# Shaping a nanobody against a GyrI-like protein

A phenylalanine sits on a helix of the GyrI-like domain-containing protein from *Variovorax*, with a tryptophan and a leucine for neighbours and loops bearing tyrosines and acidic residues nearby. This patch is the target of our nanobody. Every structure and effect described here comes from a structural model, so treat each as a plausible prediction that no experiment has checked.

Target sequence: MTPHLERLDSFYISGLTEQTCIAAERDPASARVEQLWLRFFEEDAYERPQRTPDPRLFGVYTRRGAAGPGSFEVTAGVAVHEGTPLVQVEGGEYLVFSGRGPMPALVHALWQEADAYFERHPELRRRFRSDFEAYSGPEQVALHIGVERAPVAV

Starting nanobody: QVQLVESGGGLVQPGGSLRLSCAASGFTDRMPVMAWFRQAPGKEREGVSWLYPYRGSTTYVDSVKDRFTISRHNANNTVYLQMNMLKPEDTAIYYCAAKVLRGGSVDTPSKYYWGQGTQVTVSS

Predicted complex (target, then binder):
Amino acid sequence: MTPHLERLDSFYISGLTEQTCIAAERDPASARVEQLWLRFFEEDAYERPQRTPDPRLFGVYTRRGAAGPGSFEVTAGVAVHEGTPLVQVEGGEYLVFSGRGPMPALVHALWQEADAYFERHPELRRRFRSDFEAYSGPEQVALHIGVERAPVAV
Amino acid sequence: QVQLVESGGGLVQPGGSLRLSCAASGFTDRMPVMAWFRQAPGKEREGVSWLYPYRGSTTYVDSVKDRFTISRHNANNTVYLQMNMLKPEDTAIYYCAAKVLRGGSVDTPSKYYWGQGTQVTVSS
Repeated sequence: MTPHLERLDSFYISGLTEQTCIAAERDPASARVEQLWLRFFEEDAYERPQRTPDPRLFGVYTRRGAAGPGSFEVTAGVAVHEGTPLVQVEGGEYLVFSGRGPMPALVHALWQEADAYFERHPELRRRFRSDFEAYSGPEQVALHIGVERAPVAV
Repeated sequence: QVQLVESGGGLVQPGGSLRLSCAASGFTDRMPVMAWFRQAPGKEREGVSWLYPYRGSTTYVDSVKDRFTISRHNANNTVYLQMNMLKPEDTAIYYCAAKVLRGGSVDTPSKYYWGQGTQVTVSS
């Protein structure tokens, strides 16, 4: 699959946030991403006062002040106009990997595909500010990977 | 126009198995949280199992963990509850339920839609 390049304006996400790392996510006893989503639904966290008309759910991955390799922050949320606390998804260029299929296998496969794509294209630079999953339906997700602007011969 | 129709209840001996089915319709643009609840004689309705959308997570009340399995078959839009190692205390009316996630719509707050129920009786 060939991802497409998309330019986005910045937008805001409100929801529930957890700190975790790749090592913790390998062990079901310490994994936090799945528990974050369980809590999101149990607490009706999709109900936000300043929610936009955007019906999608978002998983936003940031590496703000990461303590070490593989550390990250994840937010399960919805798009909002303004308010606090907020996670900002920065405006800029994103490579978008999208698909249809059963969850959670689909979203895991998209992350694997994105990793492989960047390995094959070492000239592409990931921005490592915000990456996000946008869930638009029961079998539809688009993975957005932030990239630095690179010169294009056009 | 959400409709939920349960089937598969019946009489079974202790240690036996049953599989409940819930045919779901009317979900045109969003996948709901699907759930099973039960109500034993003289008791309040209680949650049994949940299947969450978008990431496929499941949860169970402690009393049925490792004995019951909730699943979905997307091709026919059917949710199942596989019940193994049934005990007399599992005797109840079992209800399929759906909670539609409604952000920014006129239908807030979110609420459950209910099926009619199917009887499960576990006795020797």

Residues are numbered sequentially along each chain, without an antibody numbering scheme. At the start, the binder's CDR2 residues Y52, P53 and Y54 gather around that phenylalanine, target F41, while CDR3 reaches target D44, Y46 and E47. Each mutant is built from and compared with the reference, the best design so far.

## Y54E + G103L

Binder Y54 lies against target F41, L57, Y135 and G137, while G103 in CDR3 grazes target R51. What do glutamate and leucine do here?

They are predicted to weaken binding. No reliable pose emerges, though a charge in such oily surroundings is a plausible cost.

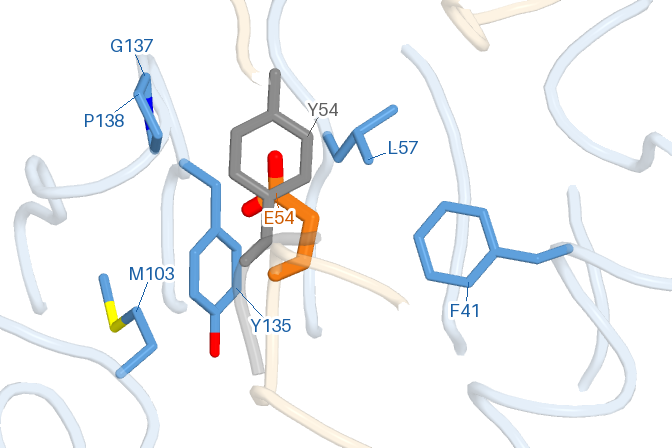
Y54E overlaid on the earlier pose near target F41, L57 and Y135, with the old side chain gray, the new one orange and target residues blue. Each close-up shows one of several predicted models, with close polar atoms joined by dashes; the discussion ignores those that don't recur across predictions.

## M31L

M31 in the binder's CDR1 rests on target P138. How does leucine compare?

Predicted binding is about the same, so methionine stays. The mutant's placement is uncertain, leaving no contacts to interpret.

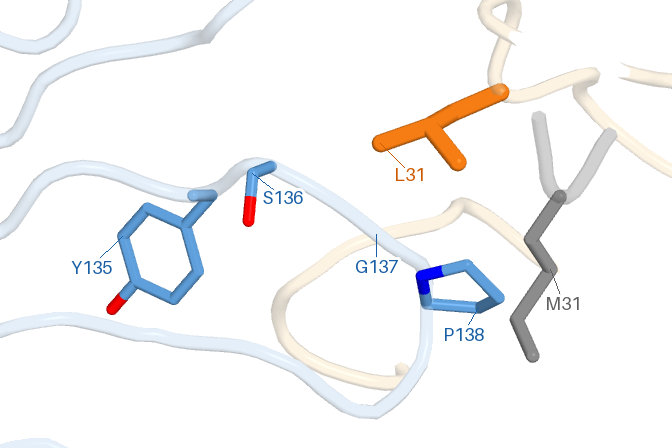
M31L beside target G137 and P138.

## Y54L + K99G

Binder Y54 contacts target F41 and Y135, and K99 in CDR3 forms a salt bridge with target D44. What if they become leucine and glycine?

Binding is predicted to weaken, and the model settles on no clear arrangement. Losing either the ring or the charge pair could be responsible.

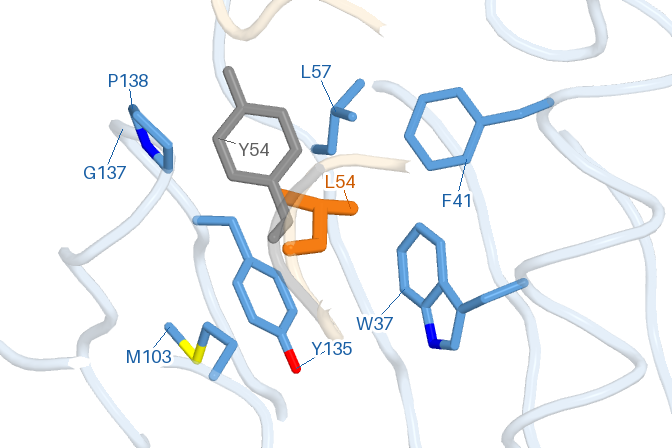
Y54L among target F41, L57 and Y135.

## P53L + Y54W

Binder P53 touches target F41, as does its neighbour Y54. How do the larger leucine and tryptophan fare?

The pair is predicted to strengthen binding and enters the reference. W54 spreads over target L57 and the stretch from Y135 to P138, while L53 only brushes target M103 and P138. Framework R72 gains a salt bridge to target E139, replacing a hydrogen bond from binder N74. The broader ring may cover this surface better, but removing proline could also reshape CDR2.

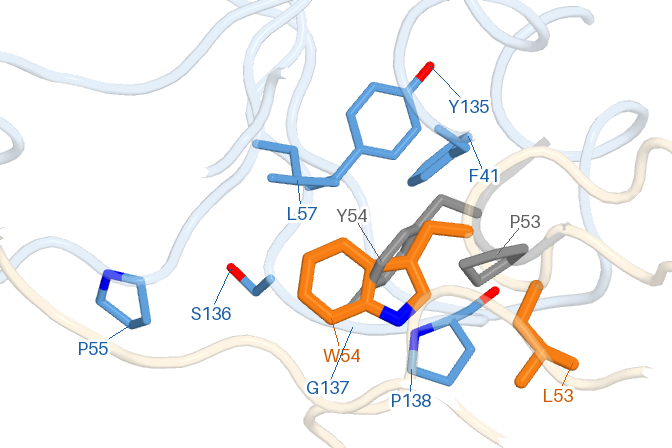
P53L + Y54W with target F41, L57, Y135 and P138.

## P32F

In the binder's CDR1, P32 sits against target F41 and Y46. What does phenylalanine change?

It is predicted to strengthen binding and is carried forward. F32 meets the same rings, binder K99 gains a hydrogen bond to target Y46, and binder R55 loses its salt bridge to target E133. Either aromatic packing or release from proline's backbone constraint might explain the gain.

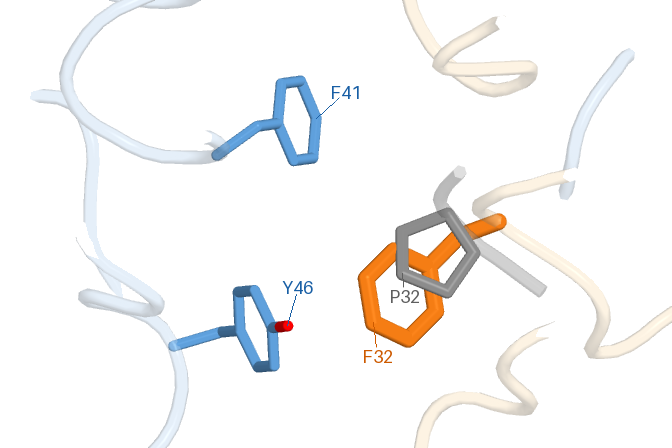
P32F next to target F41 and Y46.

## Y52N + G104Y

Binder Y52 covers target L38 and F41, and G104 in CDR3 shares a backbone hydrogen bond with target T52. What happens with asparagine at 52 and tyrosine at 104?

This is predicted to weaken binding greatly. Without a trustworthy pose, we can only infer that asparagine covers the helix poorly or that CDR3 needs glycine's flexibility.

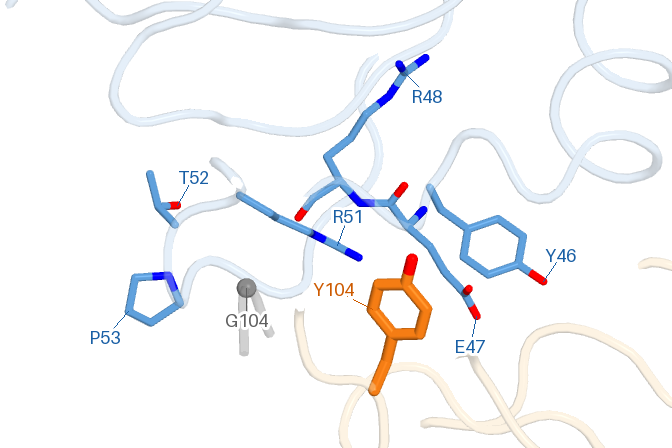
G104Y overlaid on the earlier pose near target R51 and T52.

## D29F

D29 in the binder's CDR1 skims target S136, G137 and P138. Does phenylalanine behave differently?

The substitution is predicted to weaken binding. F29 still only skims those residues, although binder L53 moves against P138. The ring probably buries too little surface to repay the loss of aspartate.

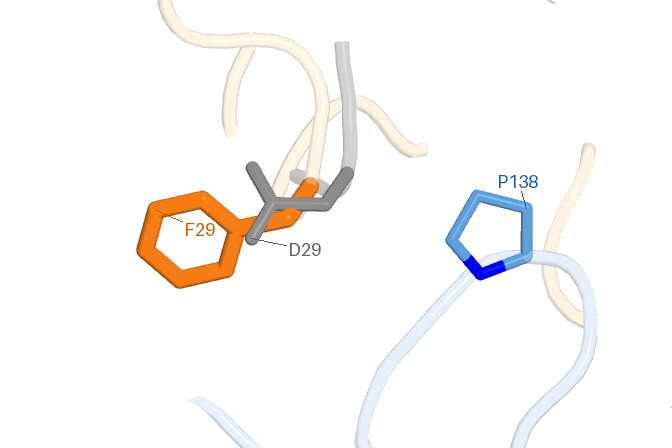
D29F near target P138.

## R55K + L101R

In the reference, CDR2's R55 forms a salt bridge with target E34, lies along W37, F41 and Y135, and hydrogen bonds to Y135. CDR3's L101 contacts target Y46, R51 and L57. What follows from lysine at 55 and arginine at 101?

Binding is predicted to weaken sharply. K55 keeps the aromatic contacts and hydrogen bond but loses the salt bridge, while R101 leaves target Y46 and L57 and puts its positive charge beside target R51. Both changes could contribute.

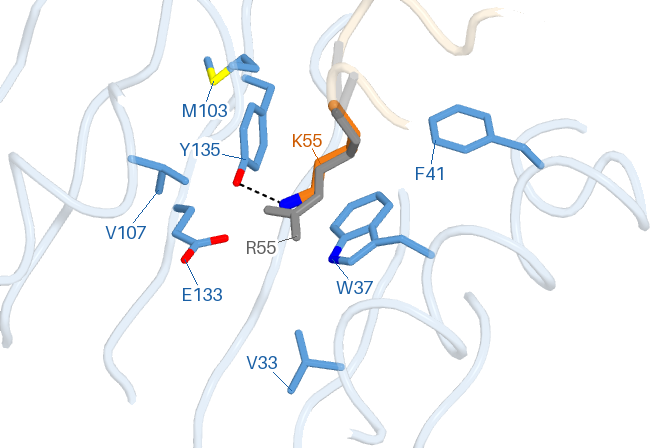
R55K with target W37, F41, E133 and Y135.

## R55W

Binder R55 both pairs with an acid and rests on the target's aromatic rings. How does tryptophan do in its place?

It is predicted to weaken binding by a wide margin. W55 lies against target E34, W37 and P104, with no salt bridge and no hydrogen bond to Y135. Bulk apparently cannot replace those polar links.

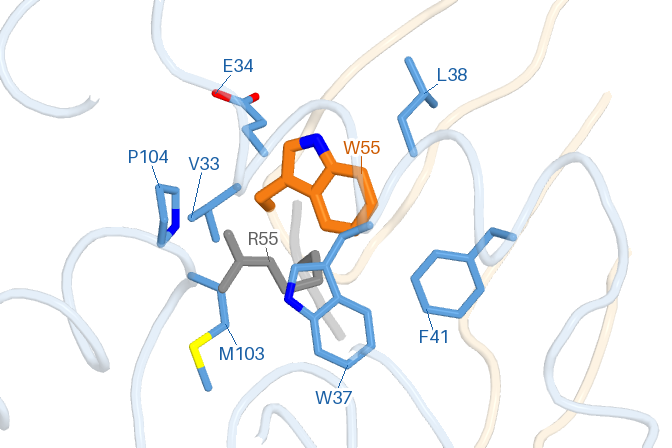
R55W beside target E34, W37 and P104.

## W54V + R55S

Binder W54 and R55 together span the target from E34 to P138. What if they shrink to valine and serine?

The mutant is predicted to weaken binding. V54 touches target W37, F41 and Y135, and S55 only E34. Binder F32 shifts toward the vacated surface, but that seems not to offset the missing ring and charge.

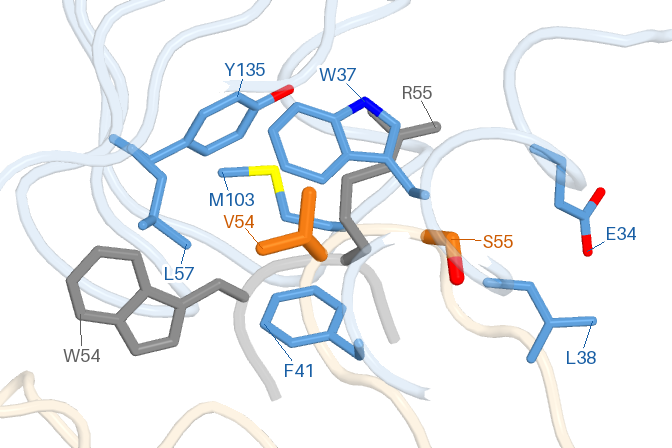
W54V + R55S with target E34, W37, F41 and Y135.

## F32M + L101I

Binder F32 meets target F41 and Y46, while binder L101 meets target Y46, R51 and L57. Do methionine and isoleucine make a difference?

Predicted binding hardly moves, and the reference stands. M32 adds a contact with target L57 as I101 gives one up, so these hydrophobic swaps may balance.

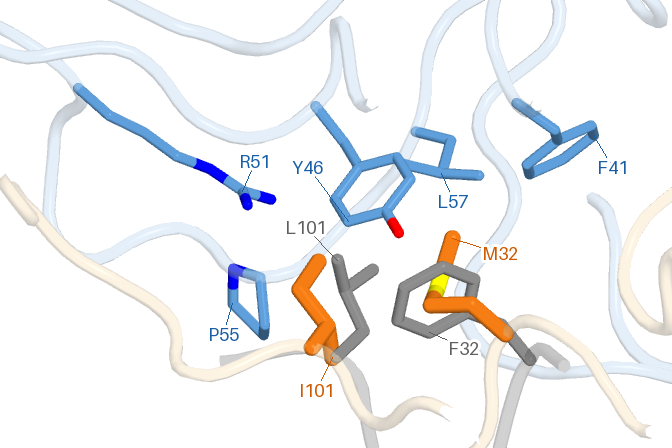
F32M + L101I around target F41, Y46, R51 and L57.

## F32A + T59V

Binder F32 leans on target F41 and Y46, and T59 in CDR2 lightly touches target L38 and E42. What about alanine and valine?

They leave predicted binding essentially unchanged and are not kept. A32 retains target F41, and V59 settles onto target L38. Either valine compensates or position 32 does not need a ring.

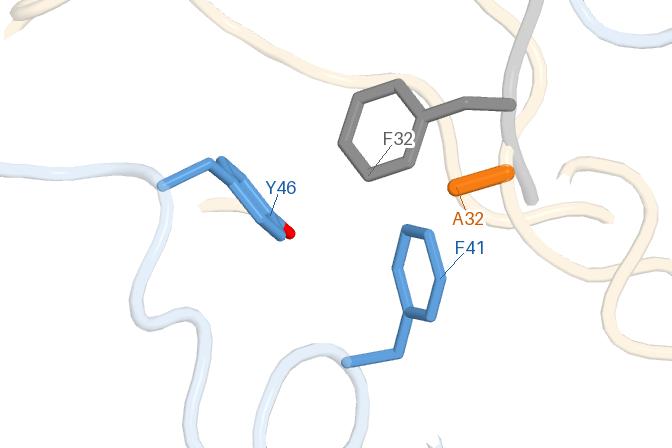
F32A facing target F41 and Y46.

## M31L + F32H

Binder M31 now has no stable target contact, unlike F32 beside it. How do leucine and histidine compare?

Binding is predicted to stay level, so the reference is unchanged. H32 keeps target F41 and Y46 and hydrogen bonds to Y46, while L31 grazes target P138. With methionine, alanine and histidine all tolerated at 32, albeit alongside other substitutions, the earlier gain may owe more to losing proline than to adding phenylalanine.

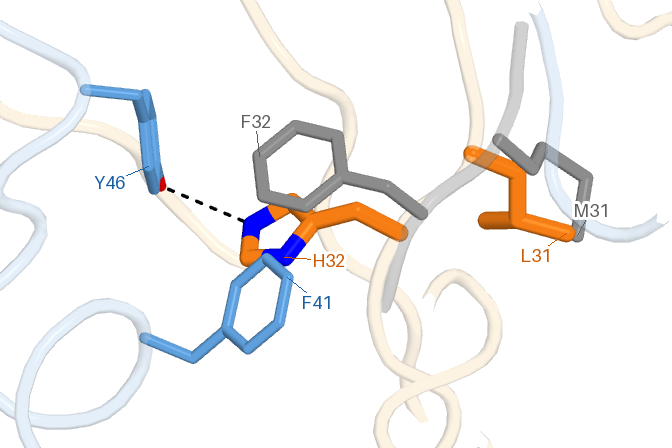
M31L + F32H with target F41 and Y46.

## R55Q

Binder R55 makes polar links to target E34 and Y135. What does glutamine, polar but neutral, do here?

It is predicted to weaken binding. Q55 still lies along target W37, F41 and Y135, but both links disappear, as does binder S57's hydrogen bond to target E34. This suggests that arginine's charged tip matters beyond packing.

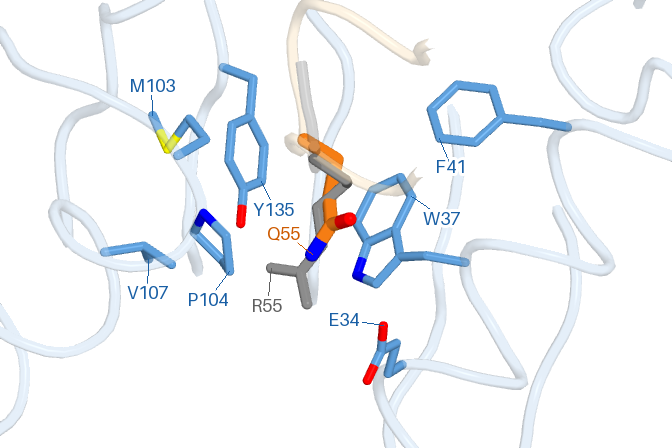
R55Q among target E34, W37, F41 and Y135.

## Y52L + T108N

Binder Y52 rests on target L38 and F41, while T108 in CDR3 makes no lasting contact. What comes of leucine at 52 and asparagine at 108?

Together they are predicted to strengthen binding greatly, and this mutant becomes the reference. L52 keeps both partners, and N108 stays clear of the target. Binder V33 regains contact with target F41 as binder F32 moves to target L57 and G137. Leucine may let the nanobody sit more snugly on the helix, though its effect is not isolated.

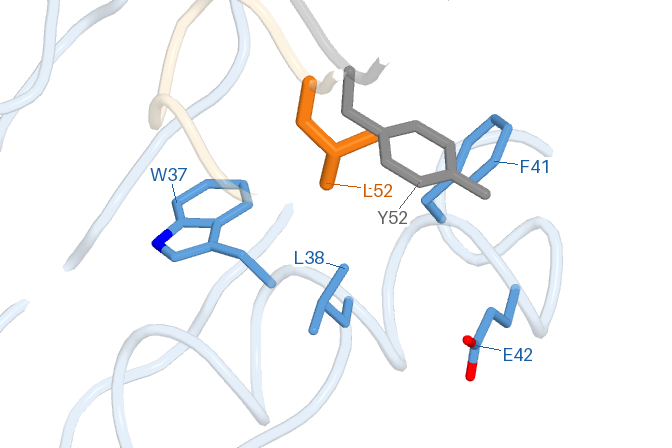
Y52L against target L38 and F41.

## L52A + T58K

Binder L52 contacts target L38 and F41, and T58 in CDR2 just reaches L38. How do alanine and lysine fare?

They are predicted to weaken binding severely, and no dependable complex emerges. Alanine may leave a gap over the helix, or lysine may sit badly near target L38.

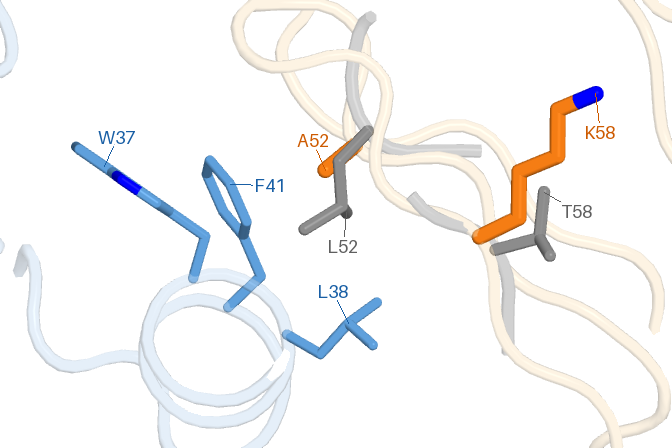
L52A + T58K near target W37, L38 and F41.

## R102W + S110T

In the binder's CDR3, R102 brushes target R51, and S110 grazes target Y46 and E47. What do tryptophan and threonine bring?

Binding is predicted to strengthen, and both join the reference. W102 lies across target P55, L57 and Y135 through P138, hydrogen bonding to the backbone of Y135. T110 rests on target E47, and binder F32 returns to target Y46. Trading a positive charge near target R51 for a well-seated ring is a likely reason, although threonine may contribute.

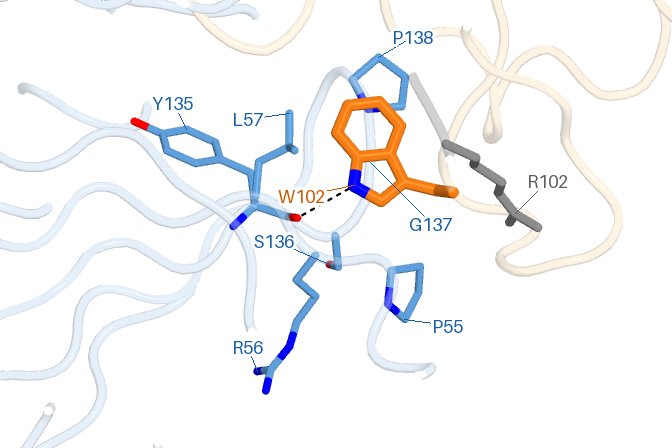
R102W by target P55, L57, Y135 and P138, with the old binder overlaid on the new pose.

## L52M + G104E

Binder L52 now touches target W37, L38 and F41, while binder G104 skims target P55. What if they become methionine and glutamate?

The pair is predicted to weaken binding substantially. The pose is too uncertain to show why, but losing leucine's branched shape or glycine's flexibility could matter.

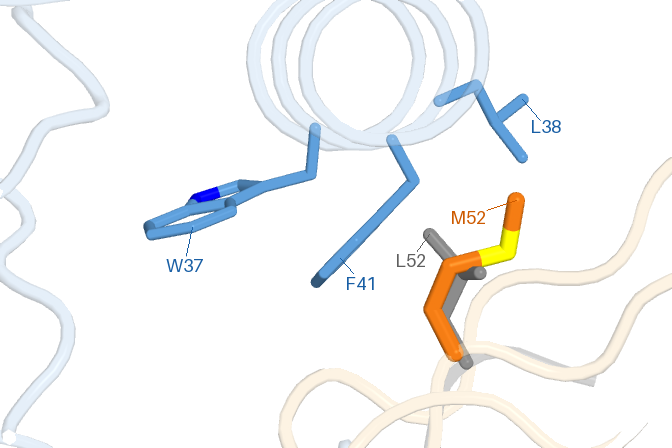
L52M beside target W37, L38 and F41.

## What this target wants from a binder

The best design carries P32F + Y52L + P53L + Y54W + R102W + T108N + S110T. It is predicted to bind far more strongly than the starting nanobody, with a confidently modelled interface.

Final nanobody: QVQLVESGGGLVQPGGSLRLSCAASGFTDRMFVMAWFRQAPGKEREGVSWLLLWRGSTTYVDSVKDRFTISRHNANNTVYLQMNMLKPEDTAIYYCAAKVLWGGSVDNPTKYYWGQGTQVTVSS

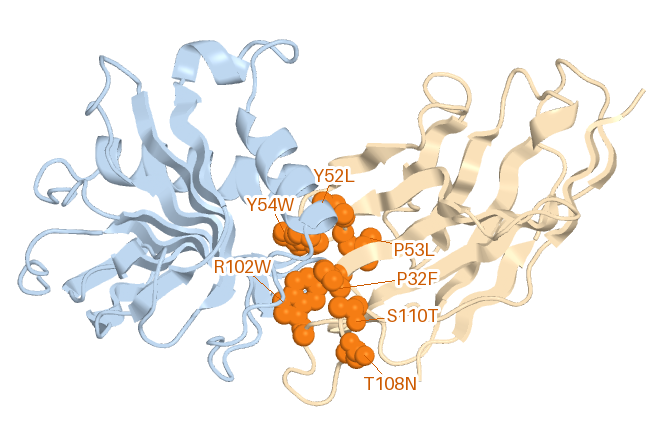
The final complex, with the target pale blue, the binder pale orange and side chains that differ from the start as orange spheres.

The predictions favor hydrophobic cover over two neighbouring surfaces. On the helix, leucine at binder position 52 fits against target W37, L38 and F41, supported by binder V33 and W50. Around target L57 and Y135, they favor broad rings, with tryptophans at binder positions 54 and 102. Each of these substitutions arrives with a partner, so its individual role is inferred.

The clearest polar preference is arginine at binder position 55, which finally rests on target W37, pairs with E133 and hydrogen bonds to Y135. Binder R72 and K99 add links to target E139 and Y46. Binder position 32 appears to accept varied side chains once proline is gone.

The predictions argue against replacing binder R55 or placing phenylalanine at the peripheral position 29. Less certainly, because the evidence comes from paired substitutions, they disfavor small or polar residues and methionine at 52, nonaromatic residues at 54, replacing G104, and a positive charge at 101 facing target R51.